The target was RimM, a ribosome maturation factor from Actinomycetota, and the sequence used may represent just one domain of it.

Target sequence: MTDASDSDPARLLVGEIGKPHGTDGEAYMVAISDDPHRFDPGSRLVHGNGTPLVVEGSRIHRGTRLLVKFEGVDSRNAAELLRGPVYVNEDQRRDLEEGHYWQHELVGCRVLTVAGNDVGEVSGVVEGPAQDLISVAHEDKTFLVPLVKEIVVDVDIDARRVTIAPPAGLLD

Starting minibinder, 69 residues: RRRRLRFRPGGYFIEIDDDDDVKRLPARVRRDGRVLEAKAMKVSDDFFVVKFEDGGEQEVLALRRRDLQ

Folding the sequences together gives this model.
Amino acid sequence: MTDASDSDPARLLVGEIGKPHGTDGEAYMVAISDDPHRFDPGSRLVHGNGTPLVVEGSRIHRGTRLLVKFEGVDSRNAAELLRGPVYVNEDQRRDLEEGHYWQHELVGCRVLTVAGNDVGEVSGVVEGPAQDLISVAHEDKTFLVPLVKEIVVDVDIDARRVTIAPPAGLLD
Amino acid sequence: RRRRLRFRPGGYFIEIDDDDDVKRLPARVRRDGRVLEAKAMKVSDDFFVVKFEDGGEQEVLALRRRDLQ
Repeated sequence: MTDASDSDPARLLVGEIGKPHGTDGEAYMVAISDDPHRFDPGSRLVHGNGTPLVVEGSRIHRGTRLLVKFEGVDSRNAAELLRGPVYVNEDQRRDLEEGHYWQHELVGCRVLTVAGNDVGEVSGVVEGPAQDLISVAHEDKTFLVPLVKEIVVDVDIDARRVTIAPPAGLLD
Repeated sequence: RRRRLRFRPGGYFIEIDDDDDVKRLPARVRRDGRVLEAKAMKVSDDFFVVKFEDGGEQEVLALRRRDLQ
């Protein structure tokens, strides 16, 4: 079995980068996405090798085939190294889309239980074996809380507050 | 009624002894032939949390009944 975290629902395959075009860093790409704005300038993608990519420009070549230019990819040799699959990172995007938030928006939020008890402060978001976790620091302790709606019941970025409903035993 | 639930998340094999009357459940976690002590917490009939240490690092997972092996 391949690494399940690499193939989990956190990444969505959206295209396949092919051969370079020209000498300025453009490459052919087959789009595997029904979102017409997926490859607009500014779009953030992740290469199969883990490299973050930002679209500088794209244009339709034929059907689902595009010519794409990425920021910082400025030569034929650089473009040749990018052959392979590209993805969007759904975990970070889902956090923004359902009142979801980027990791940097969560860090520093005060964490309370639904009963109003102070749990601590979000110190980070870490990848767990099954889903992302928020790391909550309180004095010299750190708690790991699964980032799931059954437990993280409210996020209020403006108030810098995260509310959790932890099952008994989670914060022991 | 008691049932043994089995999950395979993230390279672990996890067994939870589910009991209708109990919110803190016996659980076992295995990886690479080693058995790790675990605590399981029943959030609902369909949702569990498992907490254990692996190599001195705390691990926490949320597991859904739909993810049974």

The site on RimM was largely nonpolar. Its strands supplied L133, T142, L144 and P146, while loops supplied P129 to Q131, V148, E150, I151, P167 to L170, and D172. The binder faced this surface mainly with its fifth, sixth and seventh strands, and its arginines R24 and R64 paired with the target's acidic D172 and E150. All structures and outcomes here were computed rather than measured, with each change judged by how a structure prediction model rated the interface. Each mutant was built on and compared with the best design so far, called the parent sequence.

R24E+V60I was predicted to impair binding. Reversing the charge at binder loop position 24 removed the salt bridge to target D172. In strand 7, isoleucine kept valine's contacts with target L144 and P146 and also reached L133 and L170, but binder A62 lost its packing against target P146. The extra nonpolar contact did not make a better design, though either substitution could have caused the decline.

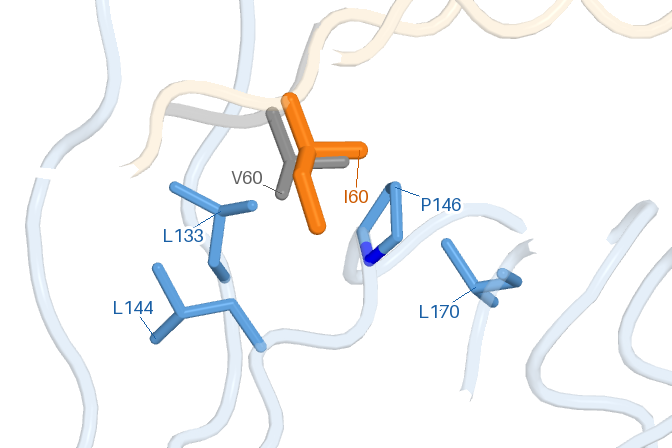
Binder substitution V60I is shown with the old side chain in gray, the new one in orange, and target L133, L144, P146 and L170 in blue. Here and below, any dashes link polar atoms that lie close in one sampled model; the text follows the consensus of the predictions, so the two can differ.

R24A+F47Y also scored below the parent sequence. Alanine could not form the salt bridge to target D172. In binder strand 6, F47 had rested against target V148, E150 and I151, and the more polar tyrosine lost I151. Losing R24 was common to both mutants so far, which suggested that its charge pair was useful without proving it.

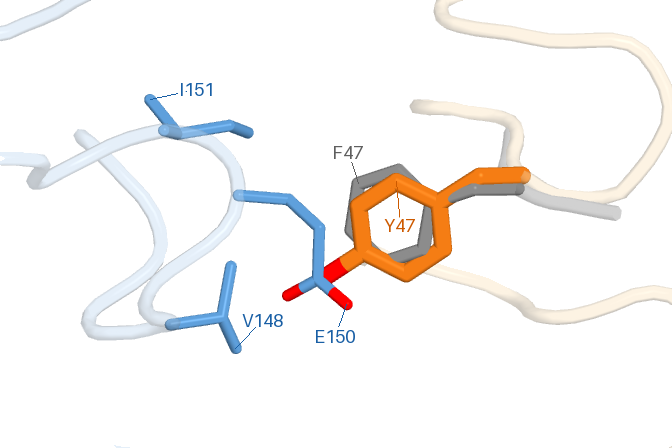
Binder substitution F47Y is shown beside target V148, E150 and I151.

F47L was expected to be a stronger binder and became the parent sequence. Leucine kept only the contact with target E150. Elsewhere, binder V60 gained target L133 and binder A62 settled against target Q131, while binder Y12 and E59 loosened from target P129 and binder V49 from target P167. A smaller nonpolar side chain at 47 may have let strand 7 sit more snugly, outweighing the contacts given up.

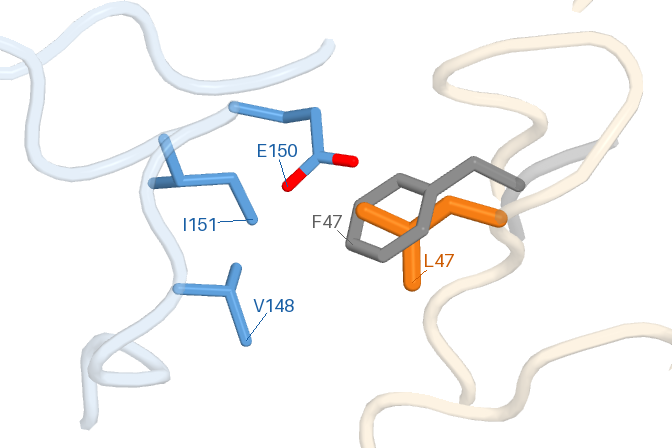
Binder substitution F47L is shown with target V148, E150 and I151.

V49W+V60Y was far less likely to bind, by the model. Binder V49, in strand 6, had only grazed target I151, P167 and L170, whereas binder V60 had been seated on target L133, L144 and P146. The mutant could not be placed reliably on RimM, so its contacts were unknown. Large aromatic rings plausibly overfilled the space at one or both positions.

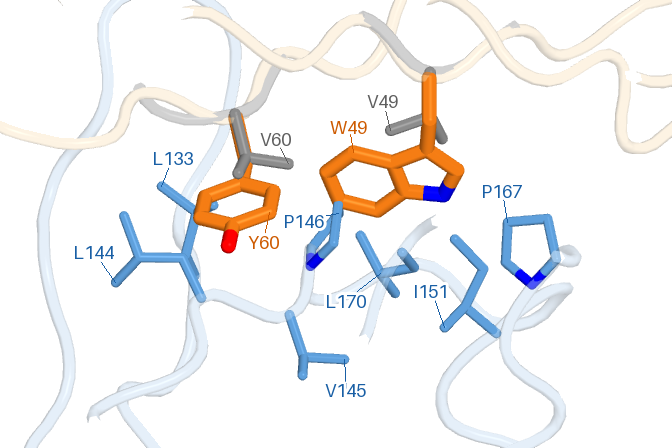
Binder substitutions V49W+V60Y are laid onto the parent sequence's pose, with target L133, L144, V145, P146, I151, P167 and L170.

A62Q scored far below the parent sequence. In binder strand 7, A62 had made a backbone hydrogen bond to target Q131 and nestled against Q131 and P146. Glutamine touched target Q131 and V148 but lost both the hydrogen bond and P146, which binder V49 now contacted. A backbone hydrogen bond needs the chains to approach closely, and the longer side chain probably prevented that.

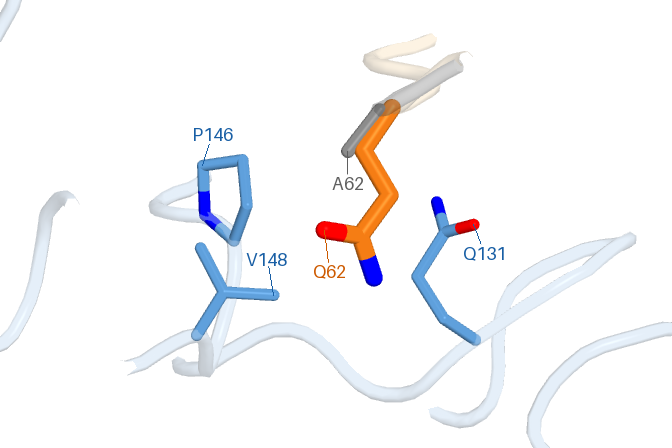
Binder substitution A62Q is shown with target Q131, P146 and V148, with the old binder laid onto the new pose.

P9V+V22A was predicted to improve binding, and both substitutions were carried forward. In binder strand 1, proline had only brushed target A130, while valine packed against it. Valine also suits a strand better than proline, whose ring restricts the backbone. Binder loop position 22 had no lasting target contact before or after. The contacts thus pointed toward position 9, although an indirect effect of V22A remained possible.

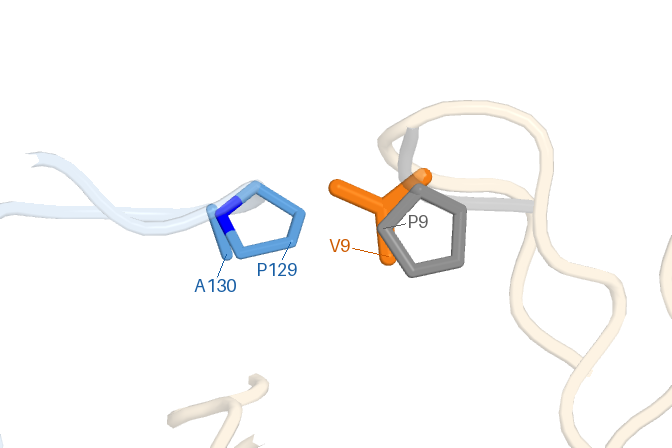
Binder substitution P9V is shown near target P129 and A130.

V9P+G55D was expected to be a weaker binder. Restoring proline removed the packing on target A130, and binder loop position 55 made no stable contact as either glycine or aspartate. Because A22 was still present, this added support for V9, but the accompanying G55D kept it from being a clean test.

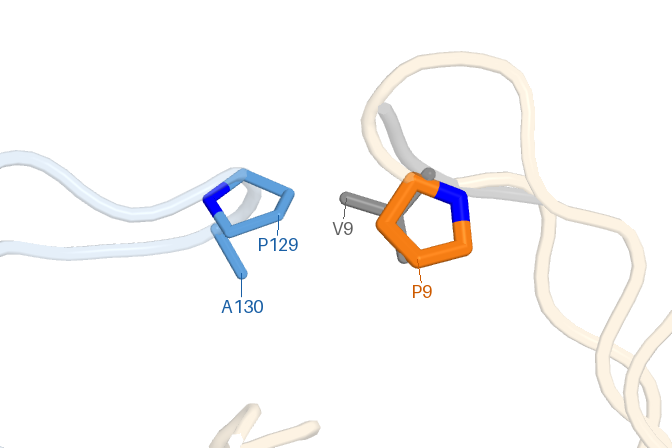
Binder substitution V9P is shown near target P129 and A130.

Y12R+V60E was predicted to impair binding severely. In binder strand 2, Y12 had lain against target P129, which arginine hardly reached. Glutamate at 60 kept target L144 but lost L133 and P146. New contacts from binder V43 to target I151 and from binder V49 to target P146 did not compensate. Burying a charge among nonpolar residues is costly, which made V60E the likelier cause on chemical grounds.

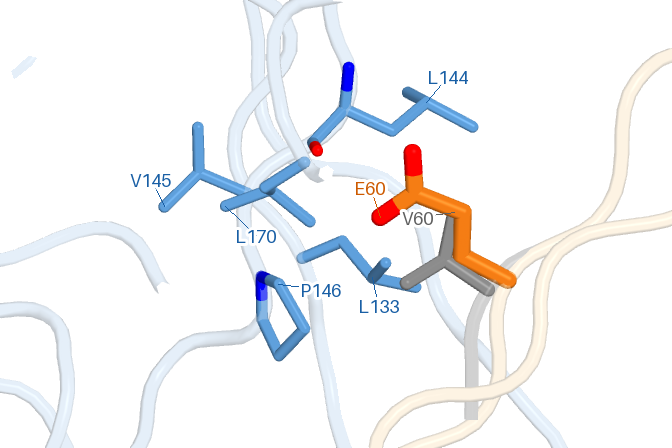
Binder substitution V60E is shown among target L133, L144, V145, P146 and L170.

Q58W+V60L scored far below the parent sequence as well. Binder position 58, in strand 7, stayed marginal: glutamine had skimmed target T142 and L144, and tryptophan skimmed only L144. Leucine at 60 held target L144 and P146 but lost L133. Binder K51 also lost its hydrogen bond to the backbone of target L170, and binder A62 came off target P146, while binder V43 and V49 gained target I151 and P146, respectively. Added bulk at either position may have shifted the whole interface.

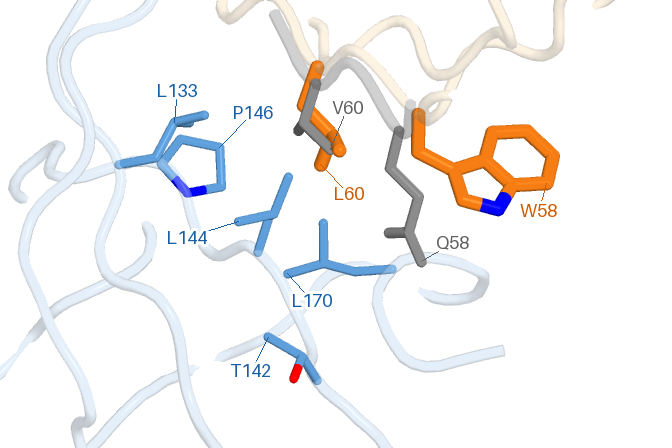
Binder substitutions Q58W+V60L are shown with target L133, T142, L144, P146 and L170.

Y12R alone scored about level with the parent sequence and was not kept. Arginine gave up the tyrosine's contact with target P129, and binder V49 picked up target P146. The ring at position 12 therefore seemed dispensable, and the large drop for Y12R+V60E could be traced mainly to the glutamate.

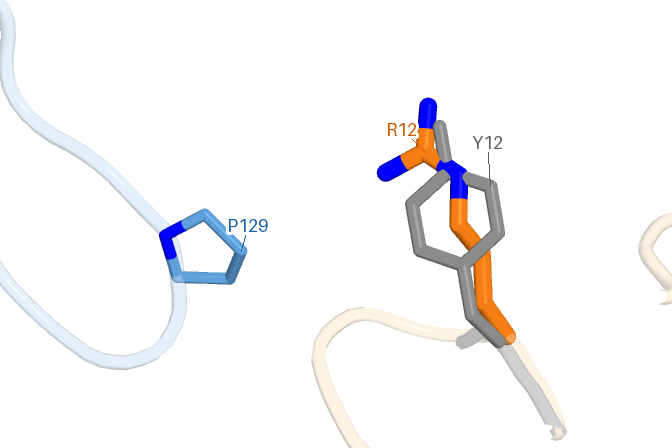
Binder substitution Y12R is shown next to target P129.

L61A was more likely to bind, by the model, and became the parent sequence. In binder strand 7, leucine had pressed on target P129 and A130, whereas alanine only lightly met that loop. Other parts of the binder gained: K51 added a hydrogen bond to the backbone of target G169 and packed against target L170, and binder A62 reached target V148. As with F47L, trimming a side chain seemed to allow a closer fit elsewhere.

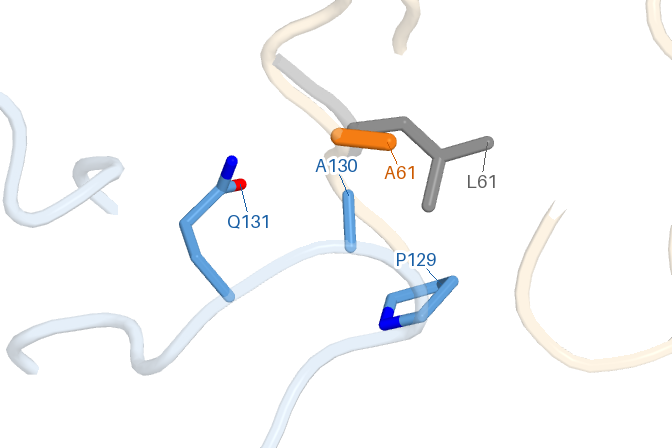
Binder substitution L61A is shown beside target P129, A130 and Q131.

L47A was predicted to impair binding. Leucine had packed against target E150, and alanine scarcely touched it. Smaller was thus not always better. With leucine favored over both phenylalanine and alanine, binder position 47 appeared to need enough length to reach the target without the bulk of a ring.

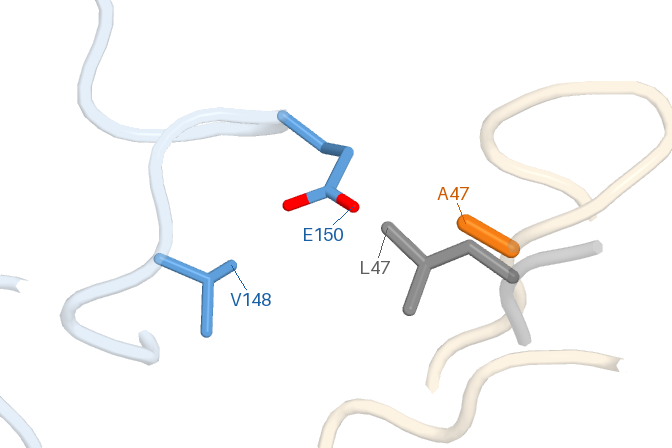
Binder substitution L47A is shown with target V148 and E150.

R64Y left predicted binding about unchanged, so the parent sequence kept its arginine. In binder strand 7, the salt bridge to target E150 gave way to a hydrogen bond and packing with the same residue. Tyrosine offers a hydroxyl and a broad ring, which apparently made a fair exchange for the charge pair.

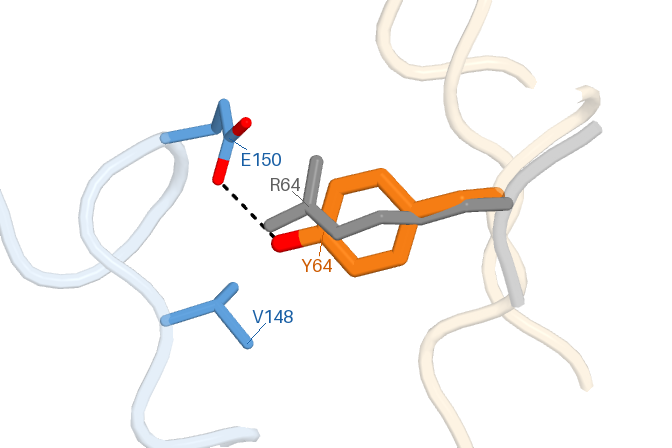
Binder substitution R64Y is shown near target V148 and E150.

V43R+K51N was expected to be a much weaker binder. Binder V43, in strand 5, had rested on target P167, and binder K51, in strand 6, had hydrogen bonded to the backbone of target G169 and L170. The model found no trustworthy arrangement for the mutant complex. Arginine would put a bulky charge against a nonpolar proline, and asparagine was probably too short to replace lysine, but their effects could not be separated.

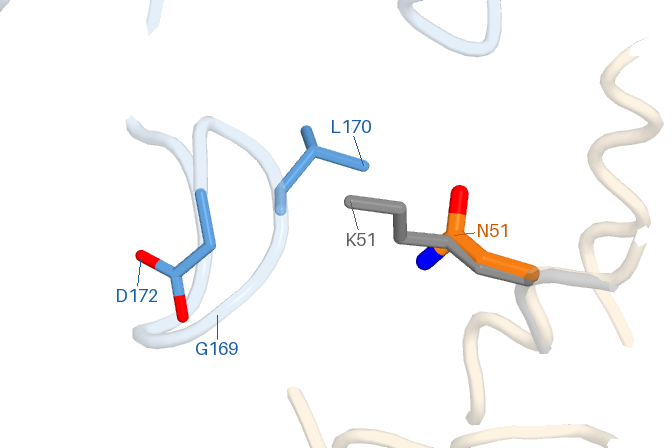
Binder substitution K51N is laid onto the parent sequence's pose, with target G169, L170 and D172.

A62I scored far below the parent sequence. Isoleucine preserved the packing on target P146 and V148, yet the backbone hydrogen bond to target Q131 disappeared. Nearby, target P129 traded contact with binder E59 for binder A61. A polar and a nonpolar replacement had now each broken the same bond, implying that the problem at binder position 62 was size.

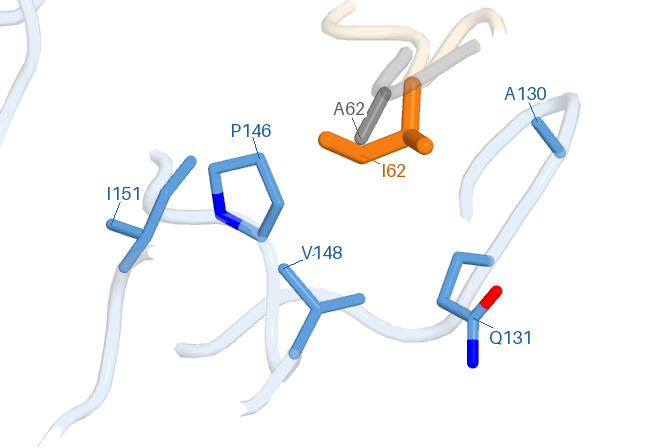
Binder substitution A62I is shown among target A130, Q131, P146, V148 and I151.

E59Q was about as likely to bind as the parent sequence, by the model, and was not adopted. In binder strand 7, glutamate had leaned on target P129, while glutamine made only a glancing contact. The charge had no salt-bridge partner on the target, which may explain why removing it mattered little.

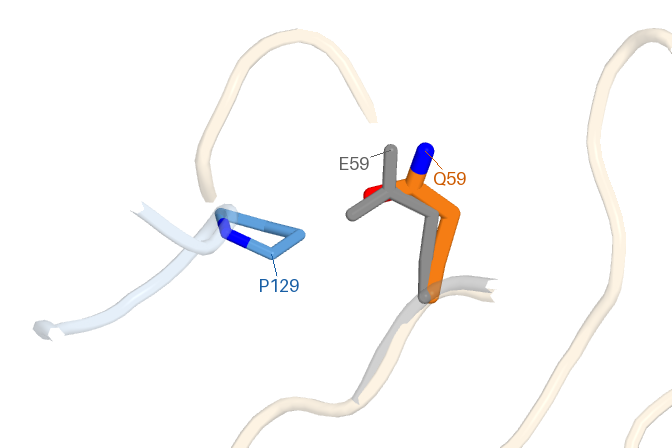
Binder substitution E59Q is shown next to target P129.

L47I+K51E was predicted to impair binding greatly. Isoleucine at 47 still packed against target E150, but glutamate at 51 lost all of lysine's hold on target G169 and L170. Gains by binder V49 on target P167 and binder Q58 on target L144 did not make up for it. Glutamate cannot donate hydrogen bonds to backbone carbonyls and might be repelled by target D172, so K51E was the more plausible cause, although it was never tested alone.

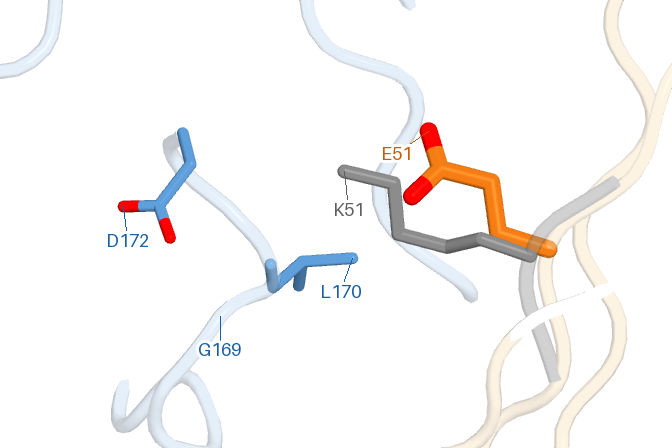
Binder substitution K51E is shown with target G169, L170 and D172.

The best design overall was the parent sequence established by L61A, carrying P9V+V22A+F47L+L61A. It scored far above the starting design, and its interface was predicted with confidence.

Final sequence: RRRRLRFRVGGYFIEIDDDDDAKRLPARVRRDGRVLEAKAMKVSDDLFVVKFEDGGEQEVAALRRRDLQ

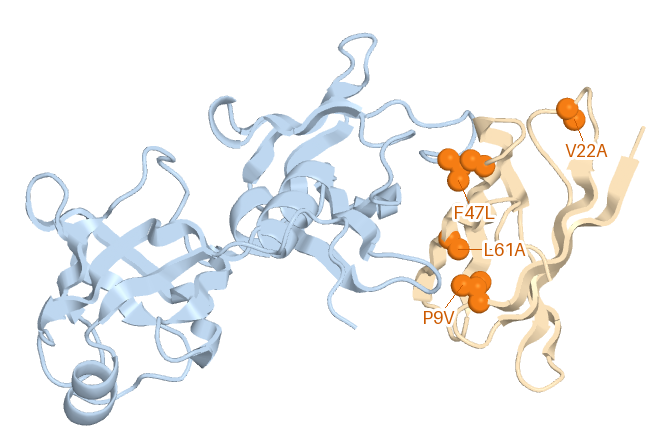
The whole final complex is shown with the target in pale blue, the binder in pale orange, and the side chains that differ from the start as orange spheres.

For this target, the predictions favored compact nonpolar side chains that let the binder's strands lie close to the surface. At the center, binder V60 covered target L133, L144 and P146, and binder A62 was small enough to permit the backbone hydrogen bond to target Q131. Alanine was preferred to leucine at binder position 61, a medium-sized leucine did best at 47, and valine at 9 probably helped by reaching target A130. Binder M41, which was never varied, and V43 supplied nonpolar packing on the target loop around P167.

Around that core, the predictions favored keeping binder K51 as a long hydrogen bond donor to the backbone of target G169 and L170, and binder R24 opposite target D172, though both conclusions rested on paired substitutions. Target E150 accepted either arginine or tyrosine at binder position 64, and binder positions 12 and 59 tolerated the changes tried. The clearest things to avoid in the binder were a larger residue at 62 and a negative charge at 60, followed, less certainly, by extra bulk at or around 60 and a short or acidic residue at 51.